The target was the ribonuclease E inhibitor RraB from Rhodobacterales.

Target sequence: MSWDYEFQKNVTAVTLKELRDSGDLATGAQVTLDLEFLPTDTADADACAKALRTFGYEVEIHEDGMIAASIGNVPLTLEGVWQQEERATKIALDRGYEPDGWGFWEP

Starting nanobody, numbered sequentially along the chain: EVQLVESGGGLVQPGGSLRLSCAASGVTLPIRRMGWFRQAPGKGREFVATHFDTLYSGRTNYADSVKGRFTISRDNAGNSVYLQMNSLRAEDTAVYYCLFRPRPGYTPDREYEYWGQGTQVTVSS

Structure prediction before any mutation:
Amino acid sequence: MSWDYEFQKNVTAVTLKELRDSGDLATGAQVTLDLEFLPTDTADADACAKALRTFGYEVEIHEDGMIAASIGNVPLTLEGVWQQEERATKIALDRGYEPDGWGFWEP
Amino acid sequence: EVQLVESGGGLVQPGGSLRLSCAASGVTLPIRRMGWFRQAPGKGREFVATHFDTLYSGRTNYADSVKGRFTISRDNAGNSVYLQMNSLRAEDTAVYYCLFRPRPGYTPDREYEYWGQGTQVTVSS
């Protein structure tokens, strides 16, 4: 497996730039980050959820097979978001899940 | 104001095929997730198939009971999702519901989802 982390990071960088340019993002904001993962043919939902929870994520397994992992107090910067995105992606890929982007909400 | 309109249900013999359609209207953002659930008489609701319109790659997911027989697809121009059901069996008899779920993380209210009224599929000799 050769997941393209650099591409994923660039998508995140572009997304954050678009949010700042649109005026929808307060400078210095900390958010709850929602990371989404979709099953592949090798998905092991229980193993993925357990591993993500061990690393501090709140995890929900949806009926349609998506796993959502949430973590609070994330600075909405490339460094802050990518730190969480990269870690969670590595965990999920090892359990047969591919990342499907992220969202956020402000406390 | 979001409305989901399902069509294509009916009576079919075992081994036959049906194609369900679901058209969404009243949405102001791209639909990221559309799918199908079903409910047979006296049973709970059961997941059937989902199409995710992902940022990195499109994905579909199917319940094991329909894998290889059902295909979910999407019409980008019409905000419509389809379920092609082949090799139908008596146990596929159910009311089929279309579901639209917005992408989570857009707003603090991430709990809303939209359901159609359902379309009856009956597989009988």

All structures and binding outcomes described here were computational predictions, and none was measured.

The first candidate carried R33E, for which the model expected binding to fall. The edit reversed a charge in the nanobody's CDR1, but neither sequence could be placed reliably on the target, so no contact explained the decline. The starting design remained the incumbent.

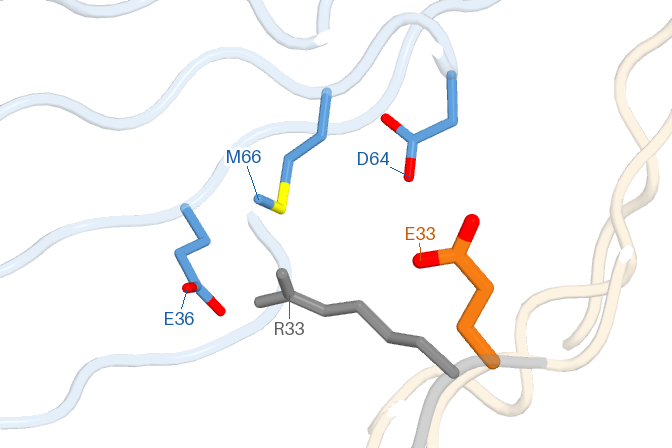
R33E near the target's Glu36, Asp64 and Met66, with the old side chain in gray, the new in orange and target residues in blue. The close-ups each come from a single predicted structure, whose polar contacts are dashed; the text counts only contacts that most of the models share.

After R33L, F52V and S57N, predicted binding was reduced. CDR1 lost a positive charge and CDR2 an aromatic ring, but the binding mode stayed unresolved and the effects could not be separated.

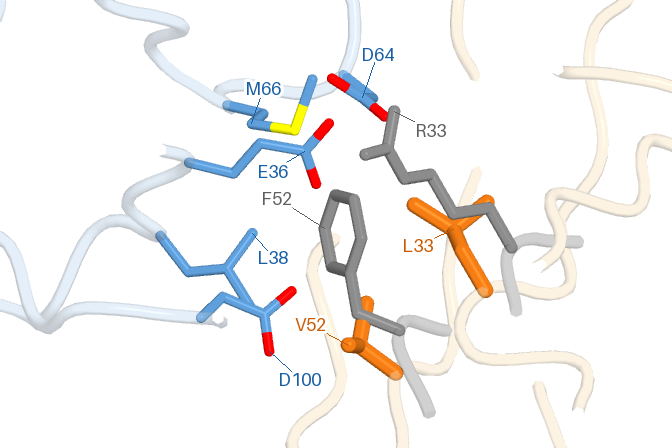
F52V and R33L with the target's Glu36, Leu38, Asp64, Met66 and Asp100.

The candidate combining F52M and R59S was predicted to bind more weakly than the incumbent. These CDR2 edits replaced a rigid ring with a flexible chain and an arginine with a small polar residue, again without yielding a dependable complex.

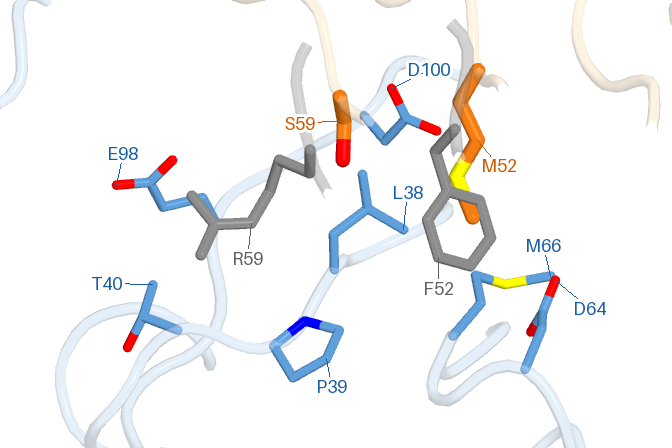
F52M and R59S with the target's Leu38, Pro39, Thr40, Met66 and Glu98.

For F52E with R59L, the model expected binding to fall. Both edits made CDR2 more negative, which might have suited this acidic target poorly, although no trustworthy contacts were available to support that inference.

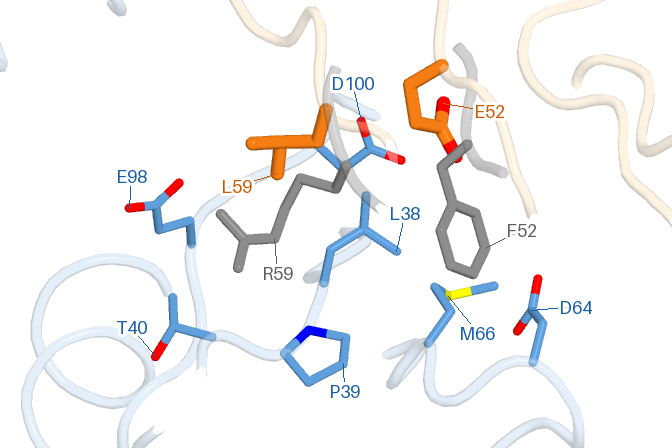
F52E and R59L with the target's Leu38, Thr40, Asp64, Glu98 and Asp100.

Computed binding declined after R33W and Y106F. The first put a bulky ring in CDR1, the second removed a hydroxyl from CDR3, and the placement remained uncertain. All three replacements of the binder's Arg33 had removed its charge or reversed it, a possible common cause.

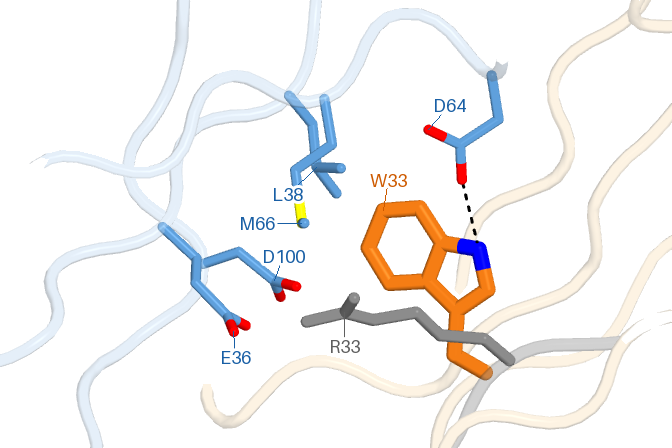
R33W with the target's Glu36, Leu38, Asp64, Met66 and Asp100.

The G105R candidate and the incumbent were predicted to bind about equally. Adding a long, positive side chain to CDR3 did not by itself settle the nanobody on the target, and the starting design was retained.

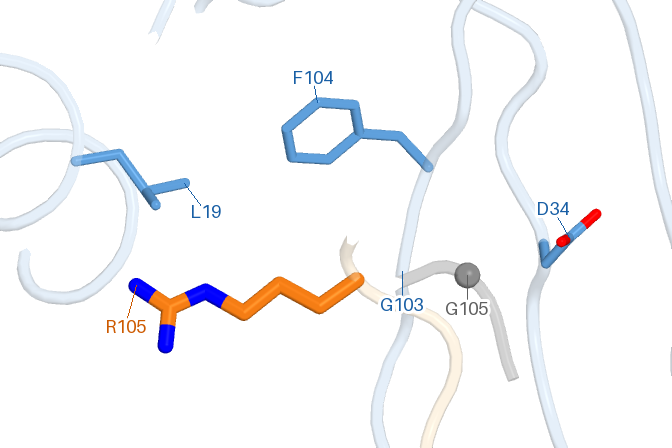
G105R with the target's Leu19, Asp34, Gly103 and Phe104.

For T54G, G105R and Y106N together, the model expected binding to rise, and this candidate became the incumbent. A defined complex now emerged. Gly54 in CDR2 lightly brushed the target's Leu38 and Asp100, Asn106 in CDR3 grazed the target's Thr15, and the binder's Arg105 had no consistent partner. Such sparse contacts explained little, though smaller residues at 54 and 106 may have let the loops approach. Since G105R alone had been neutral, the gain probably required at least one of the other edits.

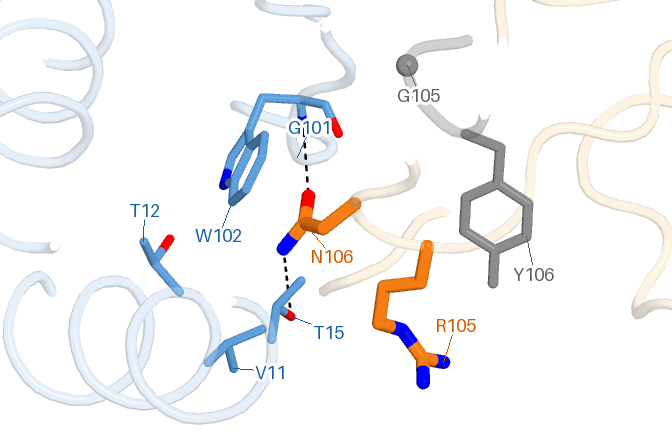
Y106N and G105R with the target's Val11, Thr15 and Trp102, the old binder laid onto the new pose.

After Y56V and R103I, predicted binding was sharply reduced. The binder's Tyr56 had rested against Phe7, Gln8 and Val11 on a target helix, as well as Trp3, Pro99 and Asp100, while its Arg103 had lain against the target's Glu36. The candidate no longer docked reliably. Valine probably could not span the tyrosine's patch, and isoleucine offered no charge to the glutamate, so either edit could have been responsible.

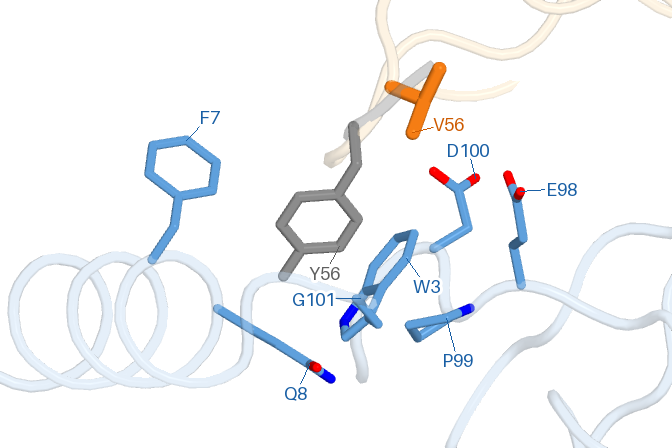
Y56V with the target's Trp3, Phe7, Gln8, Val11, Pro99 and Asp100.

The candidate with P102T and T107L was predicted to bind far more tightly than the incumbent, and replaced it. The contacts did not account for this. Binder position 102 had no persistent partner before or after, and Leu107 did not keep even the faint contact that Thr107 had made with the target's Phe104. Removing proline's backbone constraint may have allowed CDR3 a better shape, but neither edit was tested alone.

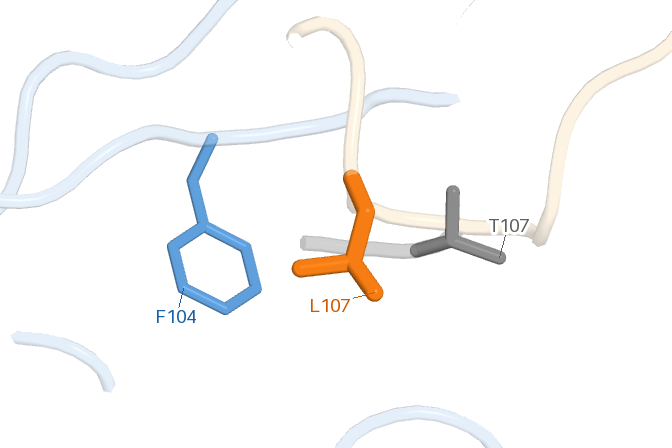
T107L with the target's Phe104.

For G58D, the model expected binding to rise, and the edit was carried forward. Neither glycine nor aspartate at this CDR2 position engaged the target consistently. The benefit was therefore presumably indirect, perhaps from restricting a flexible loop.

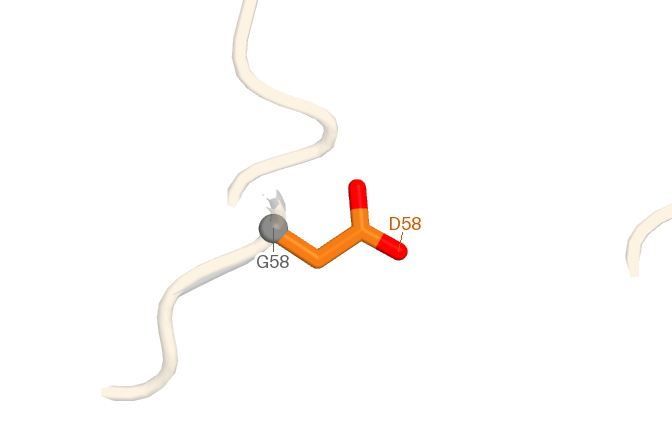
G58D, with no target residue close enough to be drawn.

Computed binding dropped steeply after L55H and R59L. The binder's Leu55 had leaned on the target's Asp100 and hydrogen-bonded to it through the backbone. His55 instead made a backbone hydrogen bond with Glu98 and met Trp3 and Phe7, while the neighbouring Tyr56 lost contact with the target's Phe7, Gln8 and Pro99. Leu59 preserved the arginine's contact with the target's Leu38 and Thr40 but could not form its salt bridge to Glu98. New hydrogen bonds from the binder's Asn106 and Leu107 to the target's Trp102 apparently did not offset these losses.

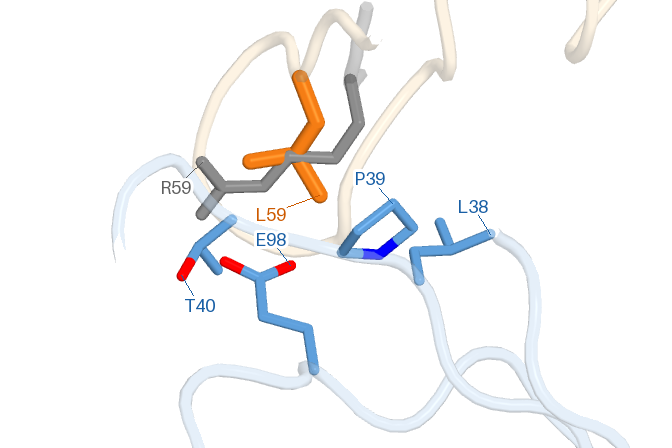
R59L with the target's Leu38, Pro39, Thr40 and Glu98.

The candidate with R33K and R101K was predicted to bind more tightly than the incumbent and took its place. Whereas the binder's Arg33 had lain against the target's Met66, Lys33 formed a salt bridge with Asp64. In CDR3, Lys101 gave up the arginine's marginal contact with that same aspartate. The binder's Arg105 also gained a hydrogen bond to the backbone of the target's Asp100, and Asn106 settled against the target's Leu19. A better-placed positive charge was a plausible explanation, although the two edits were not separated.

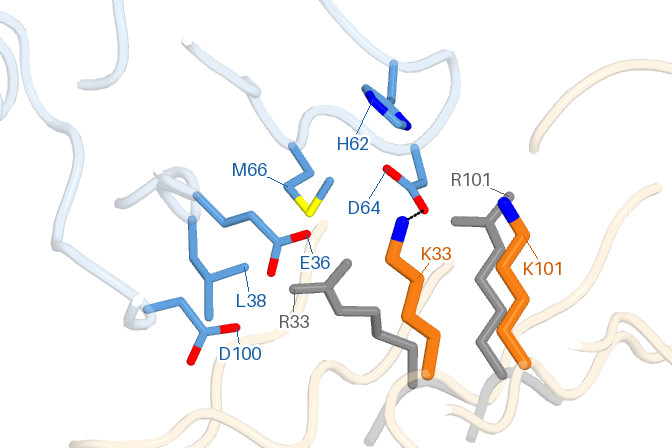
R33K and R101K with the target's Glu36, His62, Asp64, Met66 and Asp100.

For T50D, F52L and Y56R, the model expected binding to fall sharply, and no reliable complex remained. The binder's Thr50 had touched the target's Asp64, where another aspartate would probably be repelled. Phe52 had covered the target's Leu38, Pro39, Asp64 and Met66, a surface that leucine might fill less completely. Arginine at 56 put a charge where tyrosine had met the target's largely nonpolar Trp3, Phe7, Gln8 and Pro99 patch.

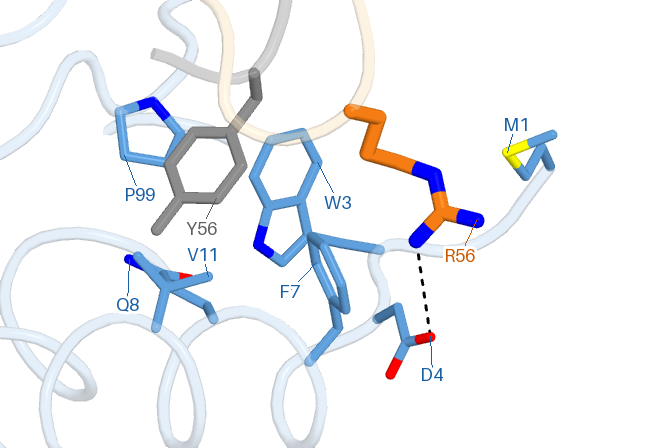
Y56R with the target's Trp3, Phe7, Gln8, Val11 and Pro99.

After L55G and Y56N, predicted binding was greatly reduced and the docking became uncertain. Glycine could in principle have kept the backbone hydrogen bond to the target's Asp100, but it lacked leucine's side chain and would loosen the loop. Asparagine was probably too small and polar to replace tyrosine against the target's Trp3 and Phe7.

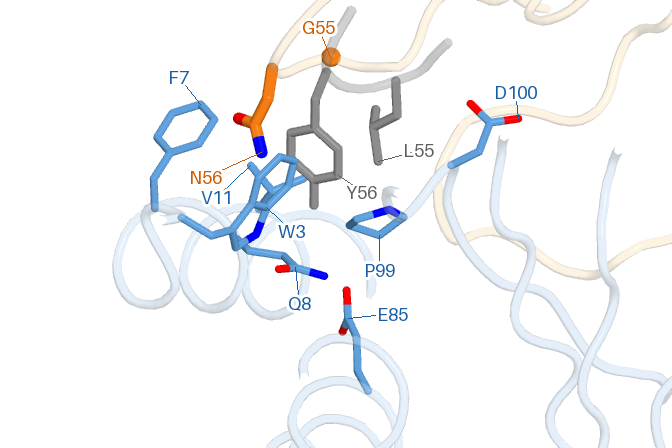
Y56N and L55G with the target's Trp3, Phe7, Gln8, Pro99 and Asp100.

The candidate with Y56D, S57G and D109V was predicted to bind far more weakly than the incumbent and had no well-defined placement. Besides exchanging the tyrosine ring for a short acid, it removed the binder's Ser57, which had hydrogen-bonded to the target's Glu98, and Asp109, which had rested on the target's Trp105. Any of these changes could have contributed.

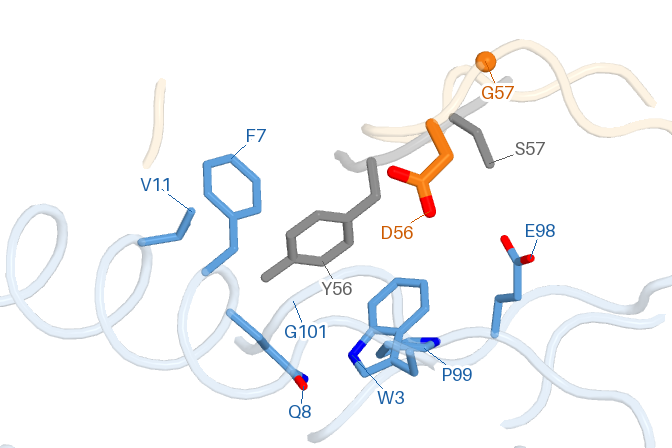
Y56D and S57G with the target's Trp3, Phe7, Glu98 and Pro99, the variant laid onto the earlier design's pose.

For R32G, Y56H and N106L, the model expected a large fall in binding, and it found no dependable complex. Glycine could not maintain the salt bridges from the binder's Arg32 to the target's Glu36 and Asp100, and histidine offered a smaller, more polar ring than tyrosine. Asn106 had touched the target's Leu19, hydrogen-bonded to the backbone of Trp102 and paired backbone to backbone with Phe104. Leucine's lack of a polar side chain may have disturbed that arrangement.

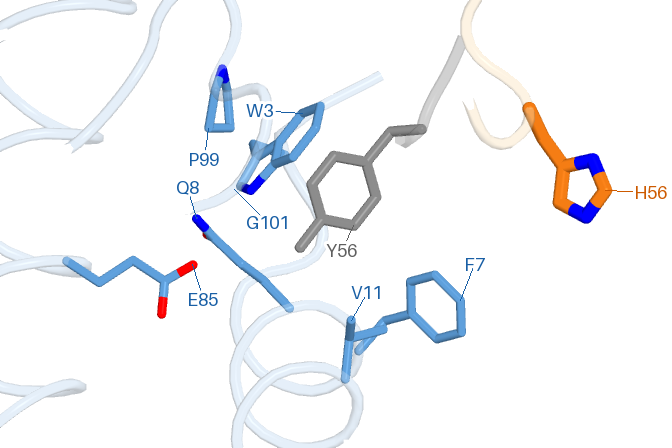
Y56H with the target's Trp3, Phe7, Gln8 and Pro99, the variant laid onto the earlier design's pose.

Computed binding was much reduced after D53S and Y56I, although the complex remained defined. The binder's Ser53, like the aspartate before it, only skimmed the target's Asp100. Ile56 still met the target's Trp3 and Phe7 but no longer reached Gln8 or Pro99. The binder's Leu55 gained contact with the target's Val11, while Ser57 lost its hydrogen bond to Glu98 and Asn106 its contact with Leu19. This suggested that hydrophobicity at position 56 was insufficient without tyrosine's reach, though D53S may also have mattered.

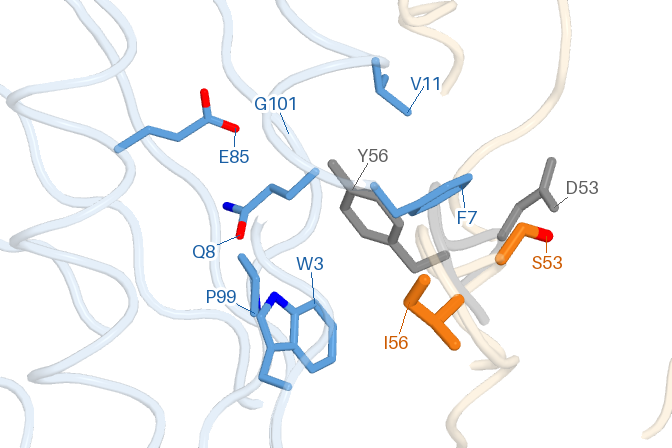
Y56I and D53S with the target's Trp3, Phe7, Gln8, Val11 and Pro99.

The best design was thus the incumbent established by R33K and R101K, which also carried T54G, G58D, P102T, G105R, Y106N and T107L. It was predicted to bind far better than the starting nanobody, through a confidently modelled interface.

Final sequence: EVQLVESGGGLVQPGGSLRLSCAASGVTLPIRKMGWFRQAPGKGREFVATHFDGLYSDRTNYADSVKGRFTISRDNAGNSVYLQMNSLRAEDTAVYYCLFKTRPRNLPDREYEYWGQGTQVTVSS

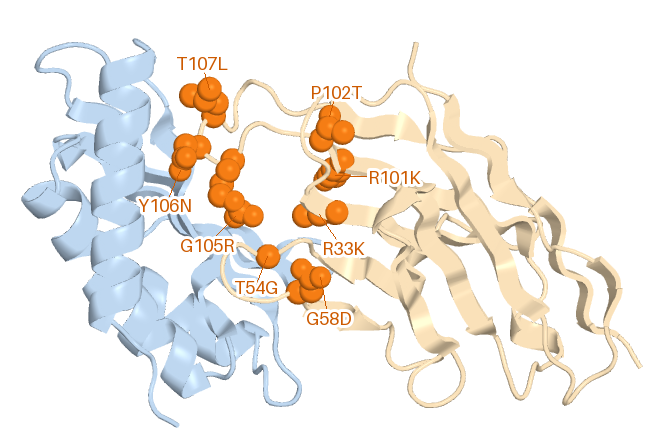
The whole final complex, with the target in pale blue, the binder in pale orange and side chains that differ from the start as orange spheres.

Overall, the predictions favored a binder that met the target's acidic residues with positive side chains. The binder's Arg32 paired with Glu36 and Asp100, Lys33 with Asp64, Arg59 with Glu98, Arg103 with Glu36, Arg105 with Asp100 and Arg110 with Asp24. They also favored aromatic rings in CDR2, with Phe52 over the target's Leu38, Pro39 and Met66, and Tyr56 against its Trp3, Phe7, Gln8 and Pro99. Beside these, the binder's Leu55 and the small polar Ser57 held the target's Asp100 and Glu98.

In CDR3, the favored arrangement had a compact polar Asn106 bonded to the target's backbone at Trp102 and Phe104, with binder residues 107 to 109 lying along the target's Gly103 to Trp105. The framework's Phe37, Phe47 and Asn61 extended the interface to the target's loop at Glu63 and Asp64.

The predictions argued against removing the positive charges, placing an acid beside the target's Asp64, or replacing the binder's Phe52 or Tyr56. Every candidate lacking Tyr56 fared far worse, although each carried other edits too. Gains also came from edits with little or no direct contact, so the predictions favored keeping these anchors while varying the loop residues around them.